The starting design is a 71-residue minibinder set against a Bifidobacterium methylated-DNA--protein-cysteine methyltransferase. All structures and binding outcomes here are computed, not measured.

Target sequence: MQGFATYASEYGPVRVDWQDDAVVRLRIIPQADYDADGAGETTGLTDETFRELEQYFAGELRRFTVPIAFASGTPFQQAVWRALLQIPYGETRTYAQIAEAVGHPKAVRAVGSANNRNPIPFIVPCHRVVGANGNLVGYAYGVEMKRSLLQMEMRTLGQ

Starting binder: SIEEYFPNPEEFAYHLMGGKPELISREELDALFRELRRENPALAAEVVEVFKNGSDEEKDVAAEKVSFELD

Folding the sequences together gives this model.
């Protein structure tokens, strides 16, 4: 079984895709894609996912609890995404640190590519991966949003 | 140049950069493919063939192999 639901948010339409009782994709989509695809149908899972997302953006959620699964991706990509899940709220890792964690210490470019392909941003925290000097290199929704998320997480922890 | 080998070099950049081709310049892409041809000509030939005839998933796998080779 599979489906999707789309929710209005301050960042634009948020689409939640699910398969077999797990979230498999999460995207902030252009209005044109929403217009083309429609809103889908909400479920208990999509409602809970969006509720956690709202709490996360508000600085009120440090850990997502909704079930996720990786429905696609190479074995290496999936290994990278699982390693991202181990980065605690308010912390960052470098691409090289992730490469080492997945057993391919030289594969820094490949980690960057896998990070960009993350199907479930926010829940799988690709925004927590940064360059060697702490510089922000690439993010699905722009480096300004990546910086804002990291600043929010660090500020929340300092409370 | 990379256009001699790829009908759509932007598509190669797309798969190589995880869906964000703007993260690599055309000059960088040219240099990367030249290095690949020097270091592993068999893989370079495989990648060109995959980008002519392969599925999106096959192109992702091929681009991943390139990244591993040159990392």
């Amino acid at each position: 079984m599979q489906g999707f639901a789309t929710y209005a948010s301050e960042y634009g339409p948020v689409r939640v895709d699910w398969q077999d009782d797990a979230v498999v994709r999460l995207r902030i989509i252009p209005q044109a894609d929403y217009d083309a695809d429609g809103a889908g149908e909400t479920t208990g899972l999509t409602d809970e996912t969006f509720r956690e997302l709202e709490q996360y953006f508000a600085g009120e959620l440090r850990r997502f609890t909704v079930p996720i699964a990786f429905a696609s991706g190479t074995p290496f990509q999936q290994a990278v995404w699982r390693a991202l899940l181990q980065i605690p709220y308010g912390e960052t890792r470098t691409y090289a640190q992730i490469a080492e964690a997945v057993g391919h210490p030289k594969a820094v470019r490949a980690v960057g590519s896998a990070n960009n392909r993350n199907p479930i941003p926010f829940i799988v925290p690709c925004h927590r991966v940064v360059g060697a000097n702490g510089n922000l290199v690439g993010y699905a929704y722009g480096v300004e949003m990546k910086r804002s998320l990291l600043q929010m997480e660090m500020r929340t922890l300092g409370q | 140049s990379i256009e001699e080998y790829f009908p759509n070099p932007e598509e190669f950049a797309y798969h190589l950069m995880g869906g964000k081709p703007e993260l690599i310049s055309r000059e960088e892409l040219d240099a990367l493919f030249r290095e690949l041809r020097r270091e592993n000509p068999a893989l370079a030939a495989e990648v060109v063939e995959v980008f002519k005839n392969g599925s999106d998933e096959e192109k992702d796998v091929a681009a991943e192999k390139v990244s591993f080779e040159l990392d």

The binder's first helix and the following loop make backbone hydrogen bonds with target Ser113 and Asn116, while binder His15 and Asp60 engage target Arg117. From the fourth helix, Glu64, Ser67 and Phe68 lie against a surface that includes target Thr74, Phe76, Ala107 and Ala110. The binder's last residue, Asp71, forms a salt bridge with target Arg109.

## Step 1: Lys20, Leu23, Glu39, Glu57

Q: The binder takes Lys20 to Leu, Leu23 to Thr, Glu39 to Arg and Glu57 to Leu. Lys20 rests on target Asn116, Leu23 grazes it, and neither glutamate makes steady contact. Would this variant be predicted to bind less well than the start?

A: No, it is predicted to bind better, and all four substitutions carry forward. Leu20 covers target Asn116, Gly138 and Tyr139, and binder Tyr14 gains a hydrogen bond to target Arg117. The other new residues make no lasting contact, so leucine's broader nonpolar packing is a plausible, though not isolated, cause.

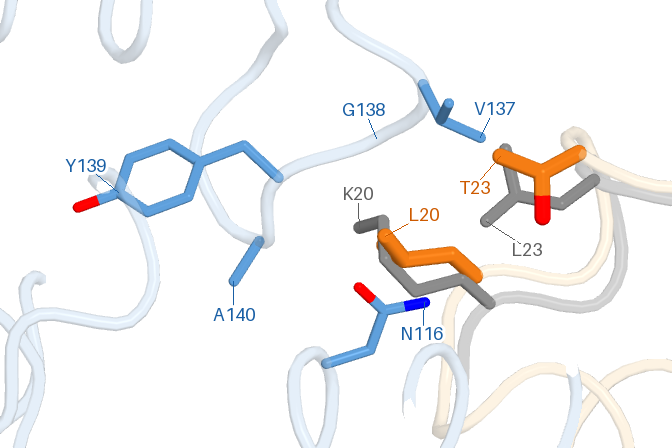
Lys20 to Leu and Leu23 to Thr, with old side chains gray, new ones orange, and target residues including Asn116 and Tyr139 blue. Only one of the repeated predictions is pictured each time, with dashes for its possible hydrogen bonds; the text follows the consensus of the predictions, so the two can differ.

## Step 2: Gly19, Leu20

Q: Binder Gly19 brushes target Arg117, and Leu20 covers target Asn116, Gly138 and Tyr139. Does a variant with Gly19 to Asp and Leu20 to Asp outperform the best design so far in predicted binding?

A: No, it falls far short and is dropped. No reliable bound arrangement emerges. Losing glycine's flexibility or putting charge on the leucine's patch could each be responsible.

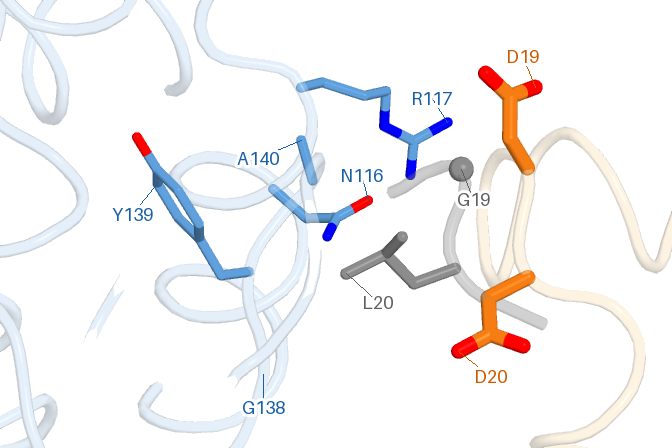
Gly19 to Asp and Leu20 to Asp near target Asn116, Arg117 and Tyr139.

## Step 3: Leu20

Q: In the model, does Leu20 to Asn, facing that same patch around target Tyr139, tighten or loosen the complex?

A: It loosens the modelled complex, so leucine stays. Asn20 only grazes target Asn116, and binder Leu16 and Met17 lose their backbone hydrogen bonds, although the fourth helix gains contacts. Leucine's packing probably helps seat the neighbouring backbone.

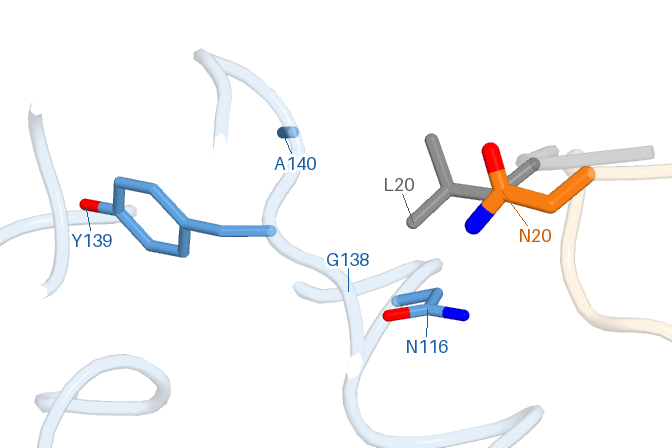
Leu20 to Asn beside target Asn116, Gly138 and Tyr139.

## Step 4: Leu32

Q: Leu32, in the binder's second helix, scarcely reaches target Arg109. What is the likely effect of Leu32 to Glu?

A: A large predicted loss of binding, and it is discarded. The binder cannot be placed with confidence, which so faint a contact does not explain. Perhaps leucine supports the binder's own fold.

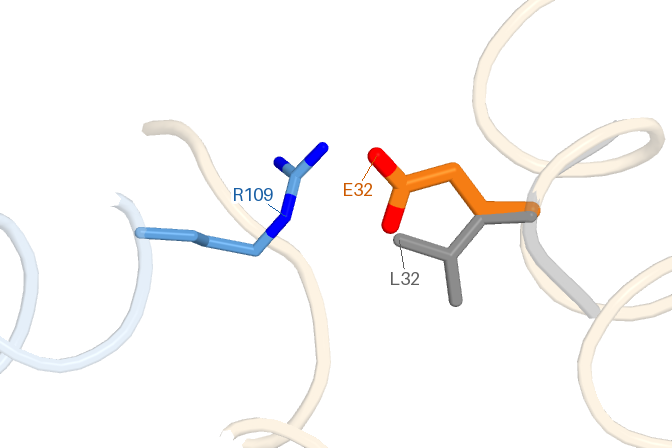
Leu32 to Glu near target Arg109, overlaid on the earlier design's pose.

## Step 5: Leu20, Glu64

Q: Binder Leu20 occupies the patch by target Tyr139, while Glu64 hydrogen-bonds to target Thr74 and lies against it and Phe76. Would Leu20 to Phe with Glu64 to Gln be worth keeping?

A: No, predicted binding declines sharply, leaving no trustworthy pose. The ring may be too bulky, or the neutral amide may suit Thr74 less well than a carboxylate.

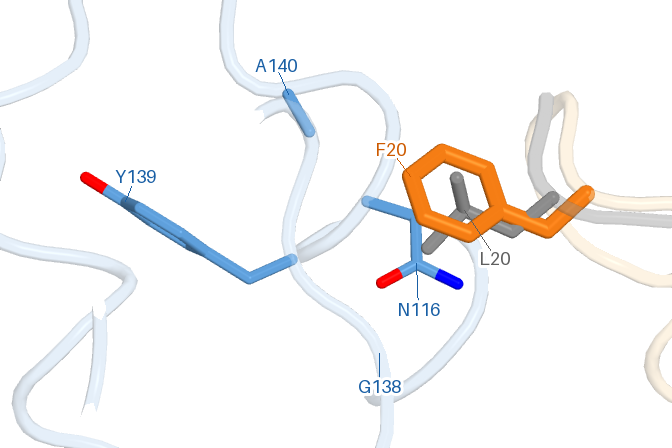
Leu20 to Phe beside target Asn116, Gly138 and Tyr139.

## Step 6: Pro9, Leu20, Asp30, Phe68

Q: The substitutions are Pro9 to Val, Leu20 to Asp, Asp30 to Glu and Phe68 to Ala. Pro9 and Asp30 lack steady contacts, Leu20 holds its patch, and Phe68 meets target Phe76, Ala107 and Ala110. Would this variant be expected to bind less well than the best design so far?

A: Yes, far less well in the model, and it is set aside. No convincing complex forms, plausibly because two nonpolar contact residues disappear together.

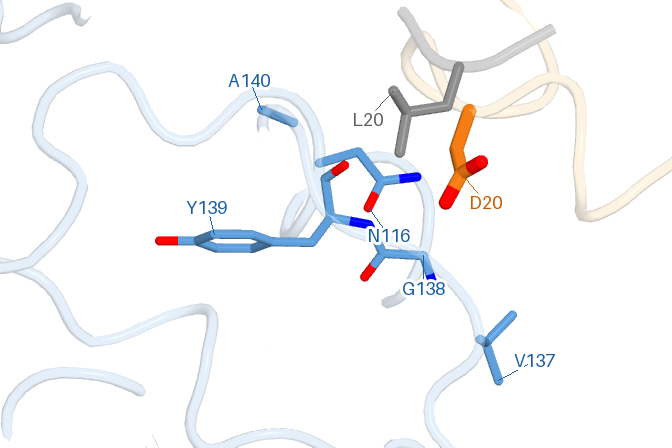
Leu20 to Asp near target Asn116 and Tyr139, overlaid on the earlier design's pose.

## Step 7: Met17, Leu20, Ile24, Ser67

Q: Binder Met17 has a backbone hydrogen bond with target Asn116, beside Leu20's patch. Ile24 has no steady partner, and Ser67 sits on target Arg109 and Ala110. Does combining Met17 to Ser, Leu20 to Asp, Ile24 to Gln and Ser67 to Asp outperform the best design so far?

A: No, it underperforms in predicted binding and is not kept. Ser17 preserves the backbone bond, and Asp67 adds a salt bridge to target Arg109 and a hydrogen bond to target Ser113. However, Asp20 hardly reaches the patch, and binder Asp71 loses its own bridge to Arg109. The two acids may compete for one arginine.

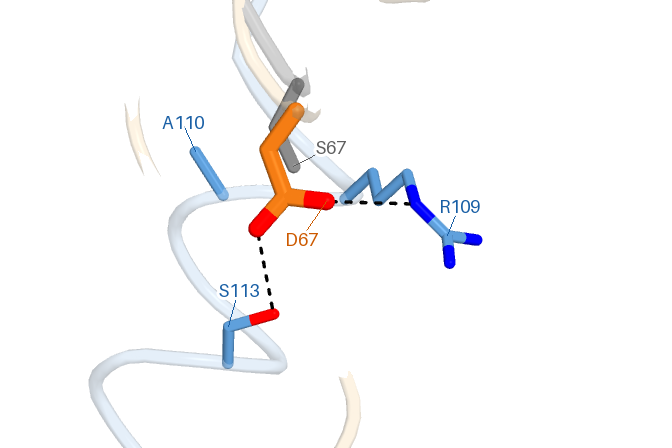
Ser67 to Asp with target Arg109, Ala110 and Ser113.

## Step 8: Gly18, Leu20, Ile24, Asp71

Q: Binder Gly18 hydrogen-bonds through its backbone to target Ser113, Leu20 fills its patch, and Ile24 makes no lasting contact. Asp71 pairs with target Arg109 and bonds to the backbone from Val108 through Ala110. Do Gly18 to Pro, Leu20 to Phe, Ile24 to Val and Asp71 to Glu tighten or loosen the modelled complex?

A: They loosen it greatly in the model and are rejected. With no dependable pose, the cause is uncertain: proline may distort the loop, phenylalanine may crowd it, or the longer acid may overshoot its backbone partners.

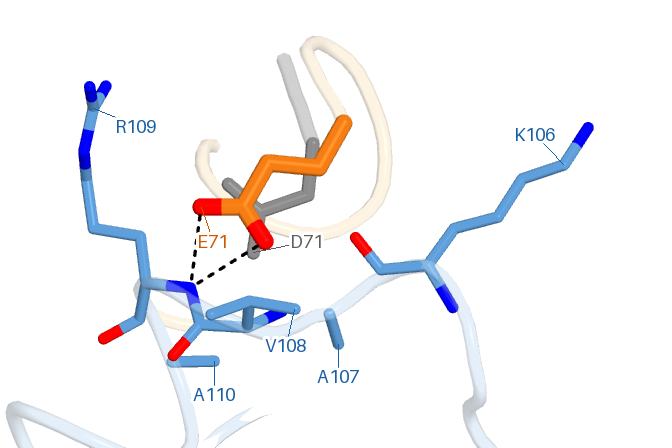
Asp71 to Glu beside target Lys106 through Ala110.

## Step 9: Met17, Asp60, Glu64, Ser67

Q: Binder Met17 engages target Asn116, Asp60 pairs with target Arg117, Glu64 bonds to target Thr74, and Ser67 rests on target Arg109 and Ala110. What is the likely effect of Met17 to Thr, Asp60 to Gln, Glu64 to Tyr and Ser67 to Trp?

A: A large loss in predicted binding, so none is retained. The binder's position becomes uncertain. Two big rings may not fit this helix face, and glutamine cannot form Asp60's salt bridge.

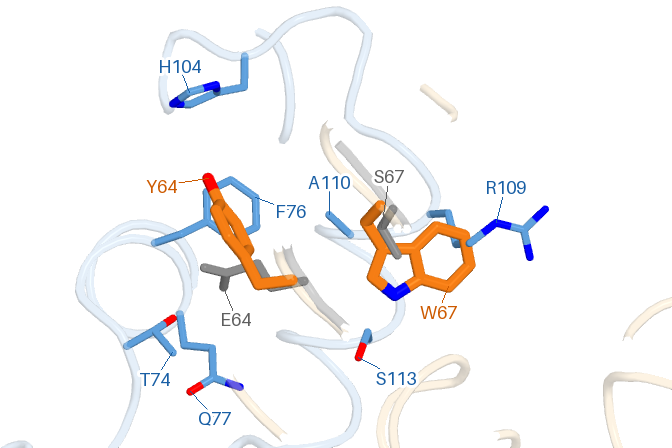
Glu64 to Tyr and Ser67 to Trp near target Thr74, Phe76 and Arg109, overlaid on the earlier design's pose.

## Step 10: Glu22, Val61

Q: Binder Glu22, in the loop, has no steady contact, and Val61, in the fourth helix, just brushes target Thr74. Would Glu22 to Asp with Val61 to Glu be worth keeping?

A: Yes, predicted binding improves, and both carry forward. Asp22 stays clear of the target, but Glu61 settles against Thr74. Binder Leu57 now meets target Gly73 and Thr74, and binder Asp56 pairs with target Arg117. A better-seated fourth helix seems to outweigh contacts lost by binder Tyr14, His15 and Leu20.

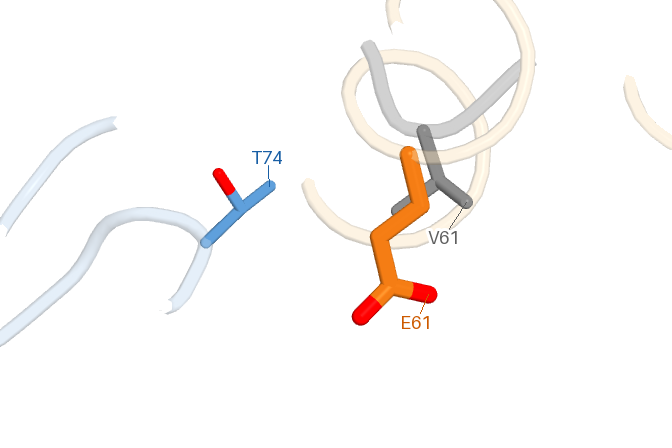
Val61 to Glu beside target Thr74.

## Step 11: Leu20, Asp60

Q: Binder Leu20 now rests on target Asn116, while Asp60 hydrogen-bonds to target Gln77 and pairs with Arg117. Would a variant with Leu20 to Glu and Asp60 to Leu be predicted to bind less well than the best design so far?

A: Yes, computed binding is much weaker, and the pair is dropped. Glu20 still meets Asn116 and Leu60 lies against Arg117, but Asp60's polar bonds are gone. So are the bonds from binder Tyr14 and Asp56 to Arg117, suggesting an interdependent network, though Glu20 may share the blame.

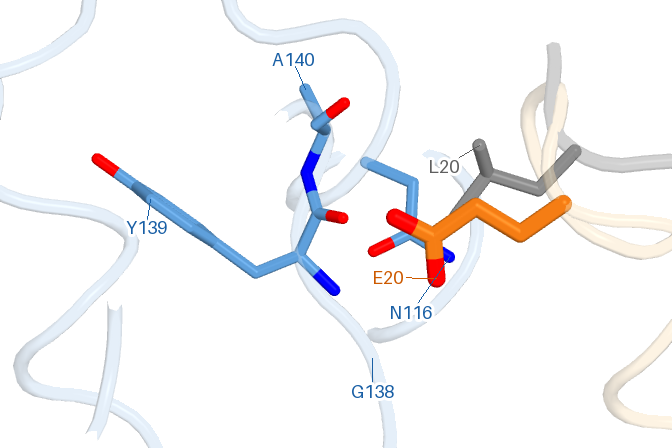
Leu20 to Glu beside target Asn116, Gly138 and Tyr139.

## Step 12: Thr23

Q: Thr23, in the binder's loop, makes no steady target contact. Does Thr23 to Leu, which restores the starting residue, outperform the best design so far?

A: Yes, it outperforms in predicted binding and is kept. Leu23 lightly touches target Asn116, Val137 and Gly138, and binder Leu20 regains target Tyr139, so the added nonpolar bulk probably steadies the loop. A favourable group of substitutions, like step 1, can include one worth undoing later.

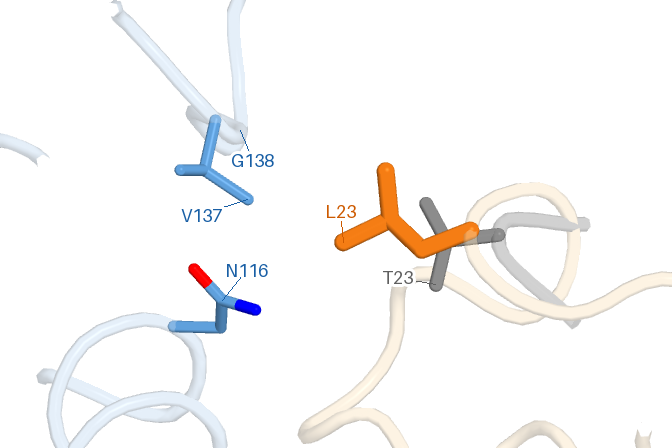
Thr23 to Leu near target Asn116, Val137 and Gly138.

## Step 13: Leu20, Glu64

Q: Binder Leu20 lies on target Asn116 and Tyr139, and Glu64 on target Thr74 and Phe76. In the model, do Leu20 to Lys and Glu64 to Ala tighten or loosen the complex?

A: They loosen the modelled complex severely and are discarded. No reliable pose remains. Since the starting design docks with Lys20, suspicion falls more on losing Glu64's hydrogen bond and packing.

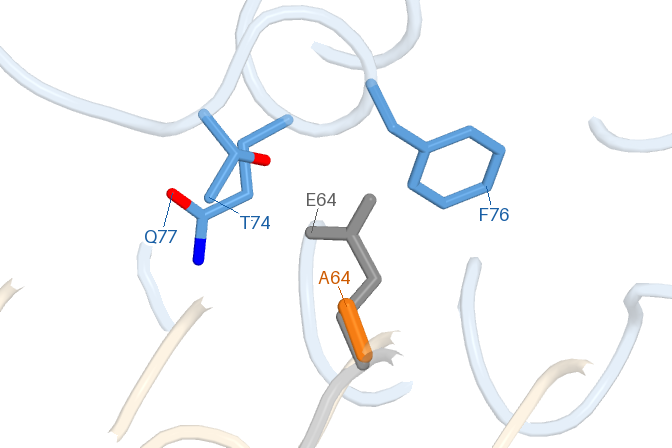
Glu64 to Ala near target Thr74, Phe76 and Gln77, overlaid on the earlier design's pose.

## Step 14: Leu32, Asp56, Leu57, Glu64

Q: Binder Leu32 now lacks steady contact, Asp56 pairs with target Arg117, and Leu57 and Glu64 both meet target Thr74. What is the likely effect of Leu32 to Phe, Asp56 to Ala, Leu57 to Ile and Glu64 to Gln?

A: A steep fall in predicted binding, so the best design so far stands. The model finds no convincing placement. Gln64 recurs from step 5, but removing a salt bridge or disturbing the fold could also contribute.

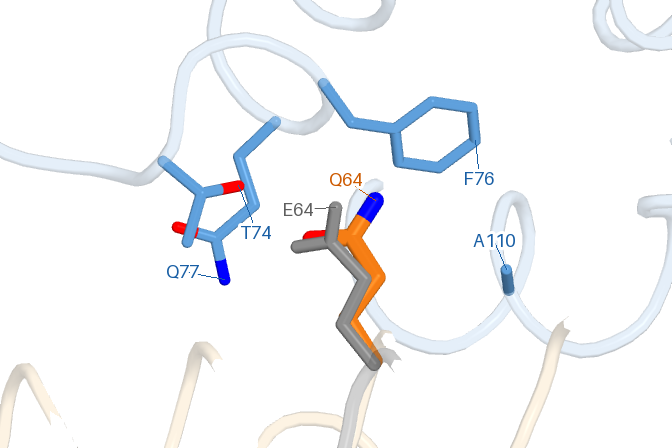
Glu64 to Gln near target Thr74 and Phe76, overlaid on the earlier design's pose.

## Step 15: Tyr14, Glu61

Q: Binder Tyr14 lies against target Arg117 and hydrogen-bonds to it, while Glu61 rests on target Thr74. Would Tyr14 to Pro with Glu61 to Lys be worth keeping?

A: No, predicted binding drops heavily. Lys61 still meets Thr74, but Pro14 scarcely reaches Arg117, and binder Asp56 loses its salt bridge. Proline may disrupt the first helix, and lysine may be unwelcome near this arginine-bearing surface.

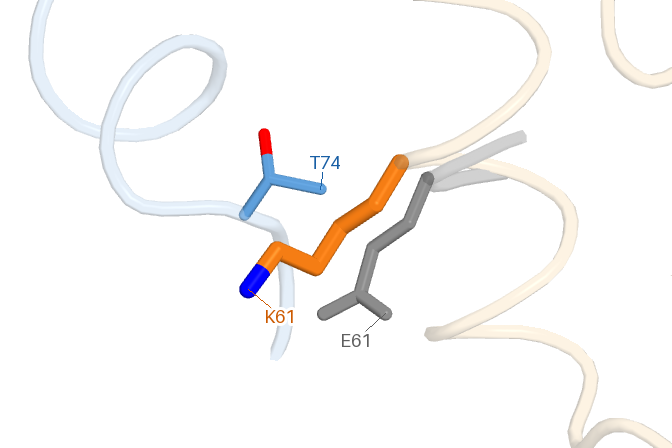
Glu61 to Lys beside target Thr74.

## Step 16: Glu61, Ser67, Phe68, Asp71

Q: Binder Glu61 meets target Thr74, Ser67 and Asp71 engage target Arg109 and Ala110, and Phe68 sits among target Phe76, His104 and Ala107. With Glu61 to Ala, Ser67 to Asn, Phe68 to Ile and Asp71 to Val, would the design be expected to bind less well?

A: Yes, predicted binding weakens, and the set is left behind. Asn67 keeps serine's contacts, but Ala61 and Ile68 only skim the target, and Val71 touches just target Lys106. Lost aromatic packing and lost polar bonds probably both matter.

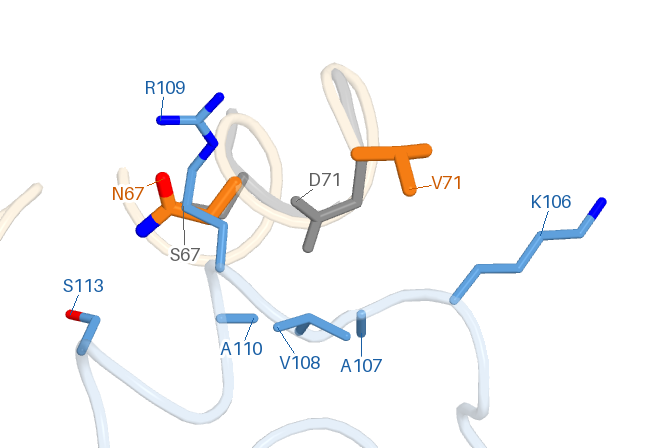
Asp71 to Val and Ser67 to Asn near target Lys106, Arg109 and Ser113.

## What the predictions favour

The best design overall comes from step 12, with a confidently modelled interface and far better predicted binding than the start. It carries Lys20 to Leu, Glu22 to Asp, Glu39 to Arg, Glu57 to Leu and Val61 to Glu.

Final binder: SIEEYFPNPEEFAYHLMGGLPDLISREELDALFRELRRRNPALAAEVVEVFKNGSDLEKDEAAEKVSFELD

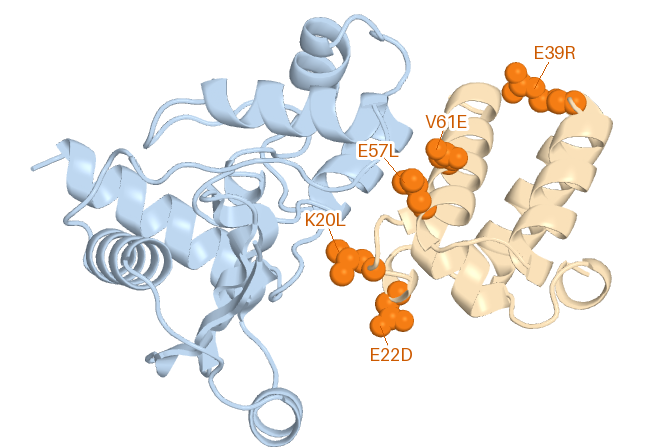
The final complex, with the target pale blue, the binder pale orange, and side chains that differ from the start as orange spheres.

The predictions favour acids facing the target's arginines: binder Asp56 and Asp60, helped by Tyr14, at Arg117, and binder Asp71 at Arg109 and the nearby backbone. Around target Thr74 and Phe76, they favour binder Leu57, Glu61, Glu64 and an aromatic Phe68, with a small Ser67 alongside. Every variant replacing Glu64 fares much worse, though none of these positions is changed alone.

Single substitutions support leucine at binder positions 20 and 23, near target Asn116 and beside the backbone hydrogen bonds of binder residues 15 to 18. They also support leucine over glutamate at position 32. The predictions disfavour asparagine at position 20 and, on evidence from combined substitutions, charge or an aromatic ring there, proline at 14 or 18, bulky rings at 64 and 67, and removal of the interface's acids.